Nanobody binding to an FCP1 homology domain

The site on this FCP1 homology domain-containing protein, from a viral metagenome, posed a problem of mixed chemistry. Acidic side chains lay among aromatic and aliphatic ones across helices and loops, so a binder had to cover nonpolar surface without leaving buried polar groups unpaired. All structures and outcomes here were predicted, and none rests on a measured affinity.

Target sequence: MEAIVRSKHTGMTIYVDVDRTLCTFKHVNGRKTAIPNRDVIARVNKLYDDGNTIVIYTARGRTNGKGYKELTERQLEEWGVLYHSIDYDKPLWDLLIDDKVINVYHWMQGMELPDVNMETPNASQEL

Starting nanobody: QVQLVESGGGLVQAGGSLRLSCTASGYTGSFVRMAWYRQAPGKERELVAAISIGGNTYYADSVKGRFTISRDNTKNTVSLQMDSLKPEDTAVYYCNAIRLNRALSRQEQFWGQGTQVTVSS

This is the structural model for those sequences.
């Protein structure tokens, strides 16, 4: 019997935000300019290459004016972001409390991704 | 219909070099990314090197400094120069390309049939 060592993060569906996640913003010549976050992009692309489904998940369909799809797809292409699809209808919230989430800045600082393949809690109470 | 065709594989002694090439046909636009993967017997397929449409490159740690990826966007060709080859580089090498399907807002992958690289000690 051969034991196969596999990545903990494969076969998942992963939603990734754009603004302040795949990019940051700086003012350049008086204009707010999106600057790609190369570290986060590389990490997302590794998850893609490891066999995960990547869905870009952005509120730009709610916050941006006409042409937001073309802008977003051009930016993601220029930045080299890999994804399977884009969901433009992310709800607007101030804070999300959830067990299947990581703050991108903590991830950049070395926090591991959550283990979403946990066994069912309290399985001894099920029949 | 997009087809990727690899060439340049073969048998080489350790310390030698090979150059892999892959050309896409059936598509006249540009690919977002072109890449080389490899798969050795009994192992999972792994990304070896990639190059974006903008020229940004990625290399697996095991090949950094020895392999060089390049692309010719006018011919939709990606190449992998493999120098200082080691027996552990023995694998089937696969060409991969990704294009944006703008109508669906999706990226689509295409794969070649693979080319064997064998490095003897």

Residues are numbered sequentially along each chain, without an antibody scheme. Replacements were all in the nanobody, and each mutant was compared with the parent sequence, the best design up to that point.

Mutant 1. S105Y replaced a CDR3 serine that hydrogen-bonded to target E73. The mutant underperformed in silico. It had no reliable pose, perhaps because tyrosine holds its hydroxyl too far from the backbone to reproduce that bond.

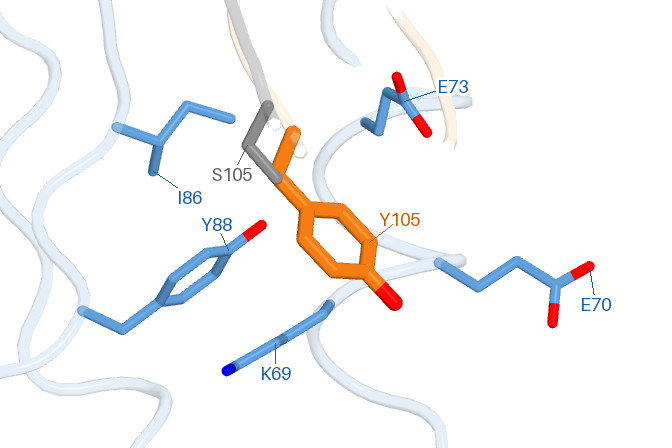
S105Y near target E73, I86 and Y88, with the old side chain gray, the new one orange and target residues blue. Here and below, any dashes link polar atoms that lie close in one sampled model; the text counts only contacts that most of the models share.

Mutant 2. Q107L changed a CDR3 glutamine that hydrogen-bonded to the backbone of target V81 and Y83 and rested against Y83. It underperformed the parent sequence in silico. No dependable pose emerged, and leucine's inability to pair with backbone polar groups was a likely cause.

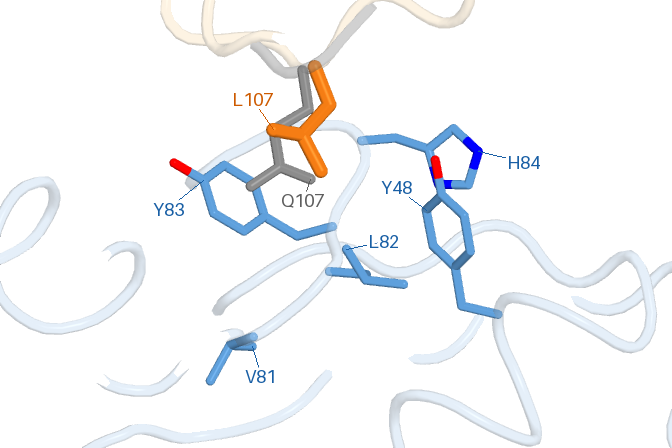
Q107L, overlaid on the parent pose, near target V81, L82 and Y83.

Mutant 3. S105T added a methyl group to the serine that bonded to target E73. In silico, this mutant underperformed. Its placement was uncertain; branching next to the backbone may have disturbed the loop or misdirected the hydroxyl.

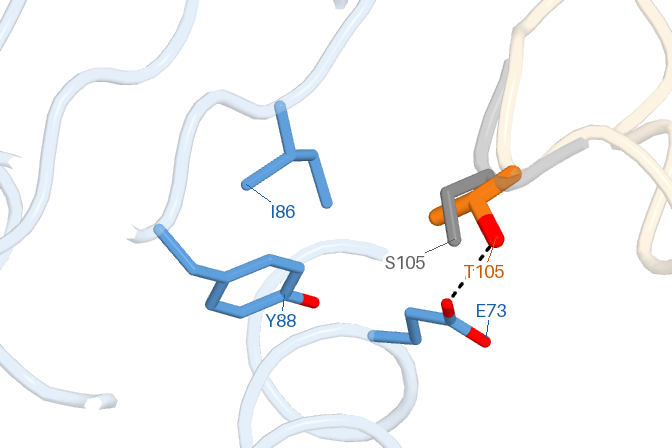
S105T beside target E73, I86 and Y88.

Mutant 4. Q107N shortened the side chain that bonded to the backbone of target V81 and Y83. The shorter version underperformed in silico and lacked a trustworthy pose. Since the amide was retained, reach probably mattered as well as polarity.

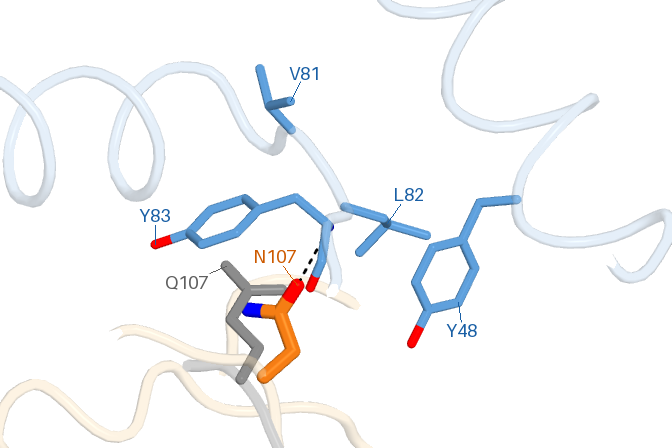
Q107N with target Y48, V81, L82 and Y83.

Mutant 5. R33K exchanged a CDR1 arginine that formed a salt bridge with target D49 and lay against L82. The lysine mutant underperformed in silico, with no well-defined pose. Charge alone apparently could not substitute for arginine's longer reach and flat guanidinium group.

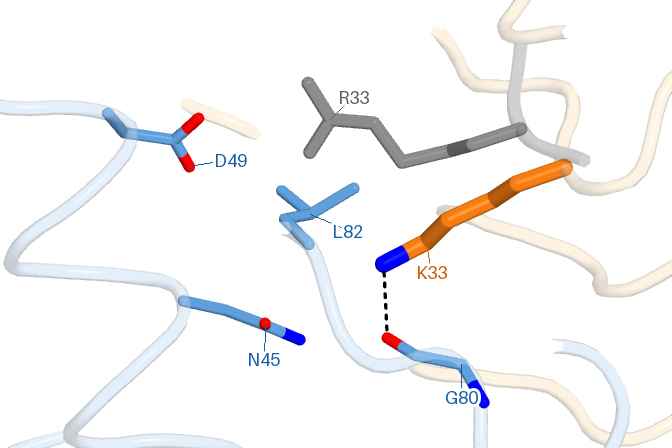
R33K near target N45, D49 and L82.

Mutant 6. R33P put proline in place of the same arginine, the partner of target D49 and L82. The result underperformed in silico, and its pose was unresolved. Proline lacks both charge and reach, and it may also have strained the backbone.

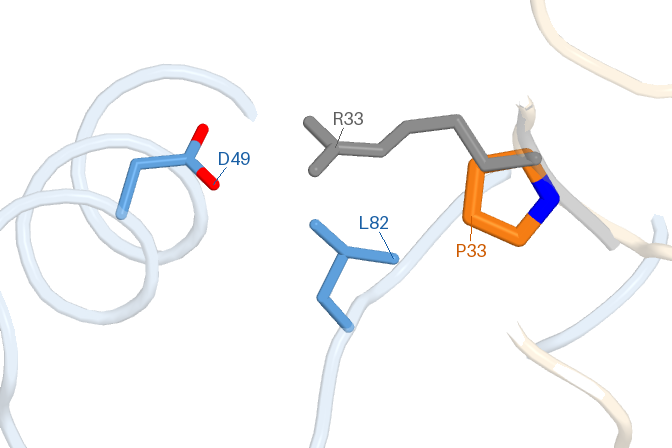
R33P, overlaid on the parent pose, with target D49 and L82.

Mutant 7. I53K replaced a CDR2 isoleucine that only grazed target E77. This mutant outperformed the parent sequence in silico and took its place. K53 lay along E77 and formed a salt bridge with it, so the gain could have come from longer reach, opposite charge or both.

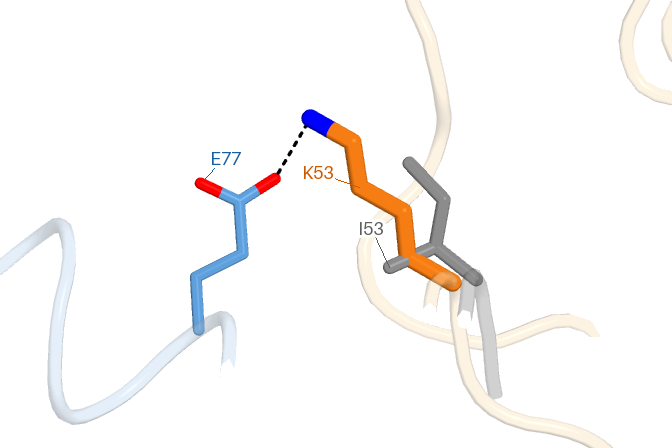
I53K beside target E77.

Mutant 8. N56Y changed a CDR2 asparagine that had little contact with target R38. It outperformed in silico by a wide margin and became the parent sequence. Y56 nestled against target P36, R38 and W79, whose rings and guanidinium suit a broad aromatic face. The pose shifted: nanobody S52 now bonded to the backbone of target E78 and touched W79, while framework Y37 pressed against target D49. Nanobody R33 lost its salt bridge to D49, and the L47 and I98 contacts with target D49 and Y48, respectively, also went. The new CDR2 contacts apparently outweighed these losses.

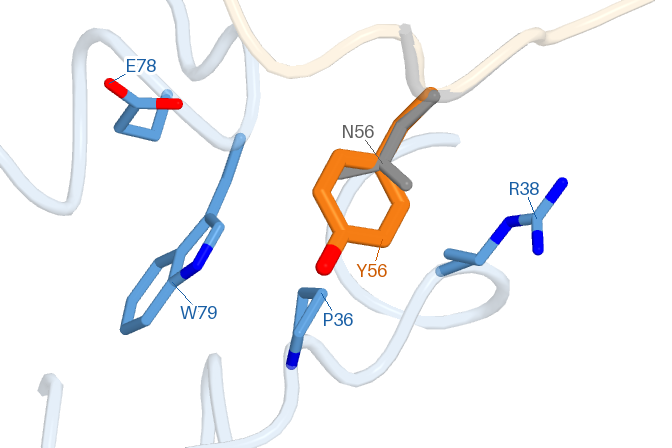
N56Y among target P36, R38, E78 and W79, with the earlier binder overlaid on the new pose.

Mutant 9. S52D/Q107H altered the CDR2 serine touching target W79 and the E78 backbone, together with the glutamine bonded to the V81 and Y83 backbone. The pair underperformed heavily in silico and gave no credible pose. Aspartate cannot ordinarily donate a hydrogen bond and brought negative charge to an acidic helix, while histidine may have missed the glutamine's bonds. Either could have been responsible.

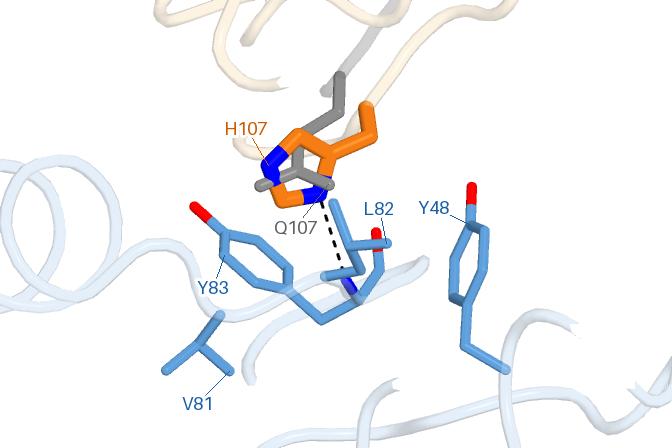
Q107H, from the double mutant, near target V81, L82 and Y83.

Mutant 10. Y56N/Q109H removed the ring resting on target P36, R38 and W79 and replaced a CDR3 glutamine hydrogen-bonded to target Y48. In silico, the mutant underperformed by a large margin. H109 kept that bond and added packing on Y48, but N56 only skimmed R38 and W79. Nanobody S52 lost its contacts, and the salt bridge from R33 to target D49 returned. Undoing N56Y was the likelier cause, although Q109H was never tested alone.

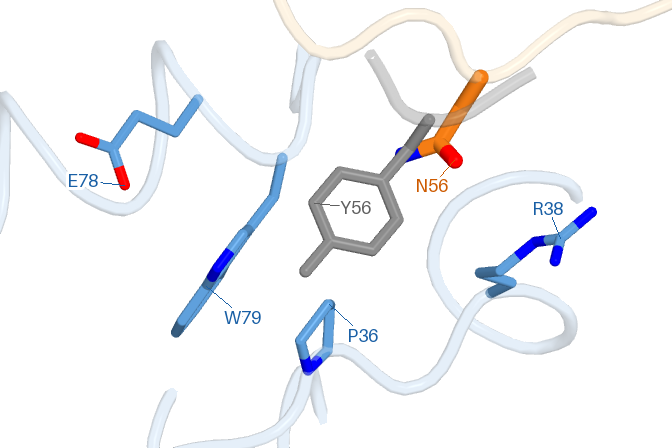
Y56N, from the double mutant, with target P36, R38, E78 and W79.

Mutant 11. Y56A cut the tyrosine on target P36, R38 and W79 back to a methyl group. It underperformed the parent sequence severely in silico. A56 made no lasting contact, and the pose moved, regaining the starting contacts of nanobody R33, L47 and I98 while losing those of S52. This supported the inference that the ring anchored CDR2.

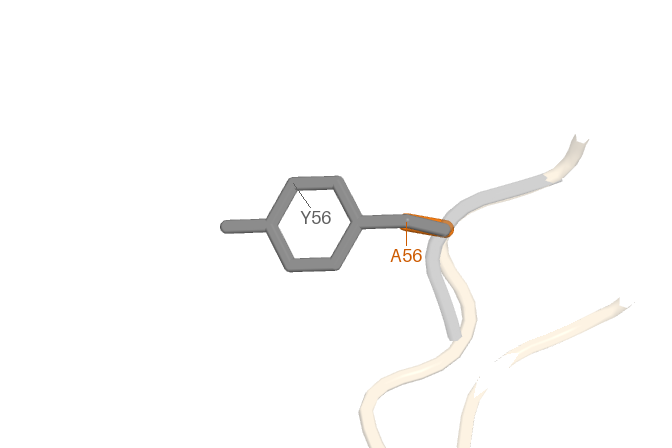
Y56A, with the earlier binder overlaid on the new pose and no target residue near enough to draw.

Mutant 12. S52T/Y58K changed the serine at target E78 and W79, along with a CDR2 tyrosine that lay on target R38 and I41 and bonded to the W79 backbone. The combination greatly underperformed in silico. In a shifted pose, T52 touched target G80, K58 formed a salt bridge with D49, and nanobody Y56 left P36. The new charge pair seemingly did not repay the lost packing and backbone bonds, but the two replacements could not be separated.

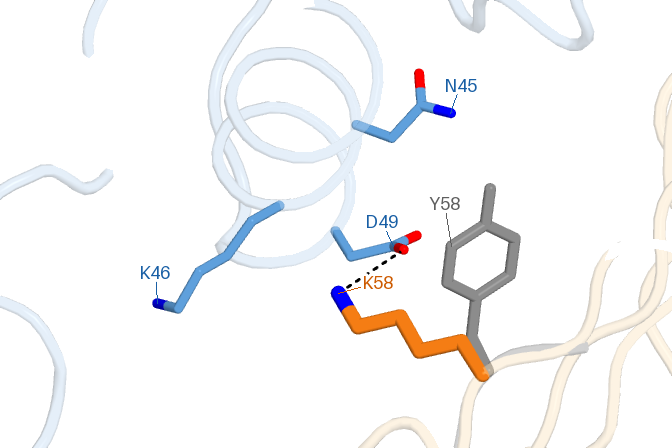
Y58K, from the double mutant, near target N45, K46 and D49, with the earlier binder overlaid on the new pose.

Mutant 13. G54N gave a side chain to a CDR2 glycine whose backbone hydrogen-bonded to the backbone of target E78. The mutant underperformed markedly in silico. N54 still bonded to that backbone, but the pose moved and nanobody S52 lost E78 and W79. The loop probably needed glycine's small size or conformational freedom to sit close.

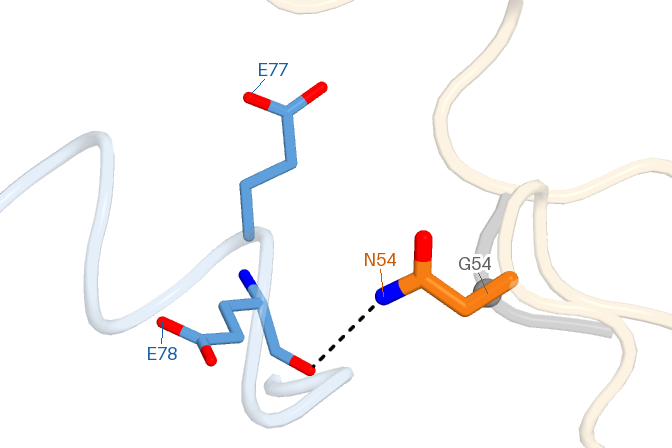
G54N beside target E77 and E78, with the earlier binder overlaid on the new pose.

Mutant 14. V32A/S105H replaced a CDR1 valine resting on target E77 and the serine bonded to target E73. Together they outperformed in silico and were carried into the parent sequence. A32 still touched E77, H105 kept a hydrogen bond to E73, and framework E44 gained a salt bridge with target K8. Histidine's ring NH may have offered a geometry that tyrosine and threonine did not, though those were tested in an earlier parent. The largely unchanged local contacts did not explain the gain, and neither replacement could be credited alone.

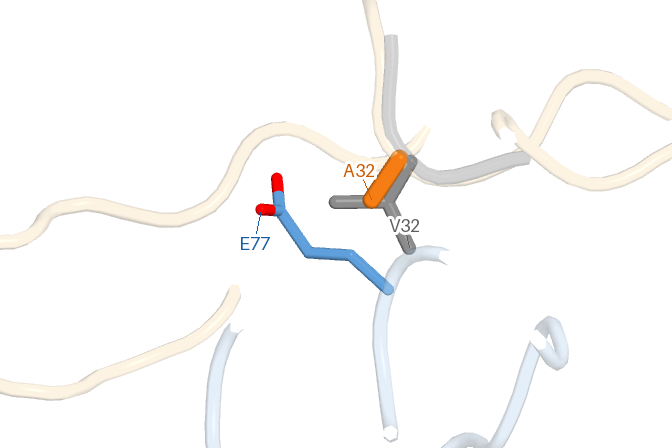
V32A, from the double mutant, beside target E77.

Mutant 15. K53Y exchanged the lysine that lay along target E77 and paired with its charge. The mutant roughly matched the parent sequence in silico and was not retained. Y53 still covered E77, although the salt bridge was gone and nanobody L100 lost contact with target E73. Reaching E77 therefore seemed sufficient here, even without a positive charge.

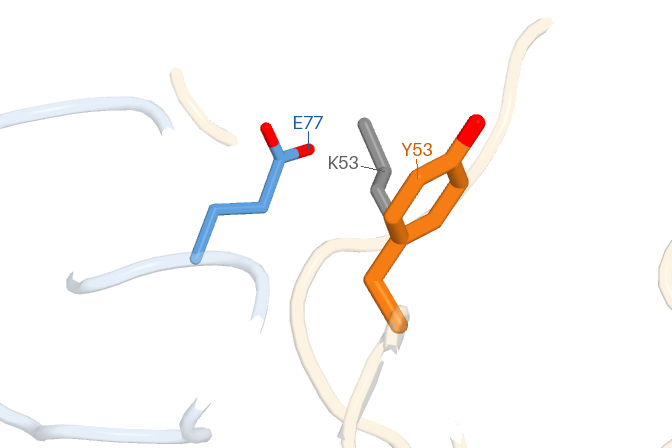
K53Y beside target E77.

Mutant 16. G54A added a methyl group to the glycine bonded to the backbone of target E78. Against the parent sequence, it underperformed badly in silico. A54 touched E78 without the backbone bond, nanobody Y56 lost contact with E78, and Y58 lifted off target R38 and I41. Even a methyl group apparently kept CDR2 from seating fully.

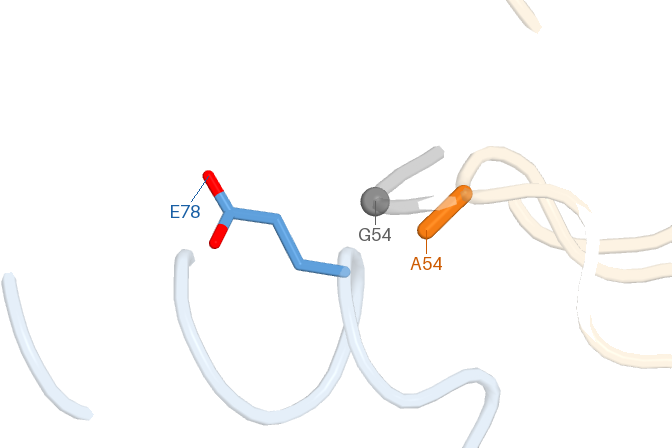
G54A beside target E78.

The best design was mutant 14, carrying V32A/I53K/N56Y/S105H. It far outperformed the starting nanobody in silico, and its interface was predicted with confidence.

Final nanobody: QVQLVESGGGLVQAGGSLRLSCTASGYTGSFARMAWYRQAPGKERELVAAISKGGYTYYADSVKGRFTISRDNTKNTVSLQMDSLKPEDTAVYYCNAIRLNRALHRQEQFWGQGTQVTVSS

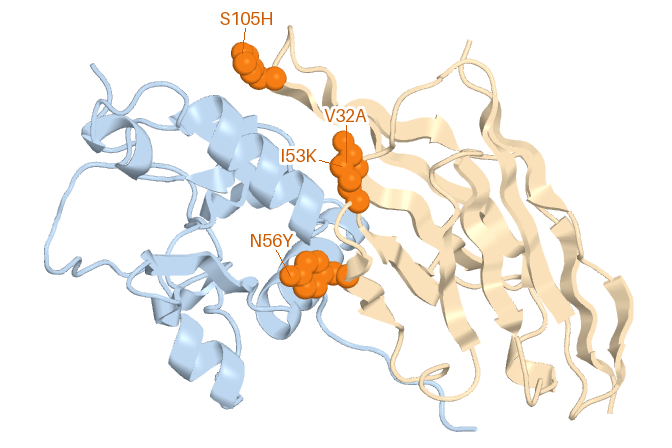
The final complex, with the target pale blue, the nanobody pale orange and the side chains that differ from the start as orange spheres.

The predictions favored a CDR2 seated closely on the target, with Y56 covering target P36, R38 and W79. Nanobody G54 and S52 bonded to the target's E78 backbone, and Y58 lay on target R38, I41 and A42, although S52 and Y58 were only tested in double mutants. Position 53 suited a side chain able to reach target E77, either lysine or tyrosine. In CDR3, the predictions favored glutamine at 107 for the target's V81 and Y83 backbone, and serine or, alongside V32A, histidine at 105 for target E73. Arginine was preferred at 33 in the starting pose and still touched target L82 at the end.

The changes to avoid, on these predictions, were a side chain at 54, loss of the ring at 56, a shorter or nonpolar residue at 107, and tyrosine or threonine at 105. Salt bridges to target D49 appeared in several of the poorest mutants and were not worth recovering at the expense of CDR2 packing and backbone hydrogen bonds.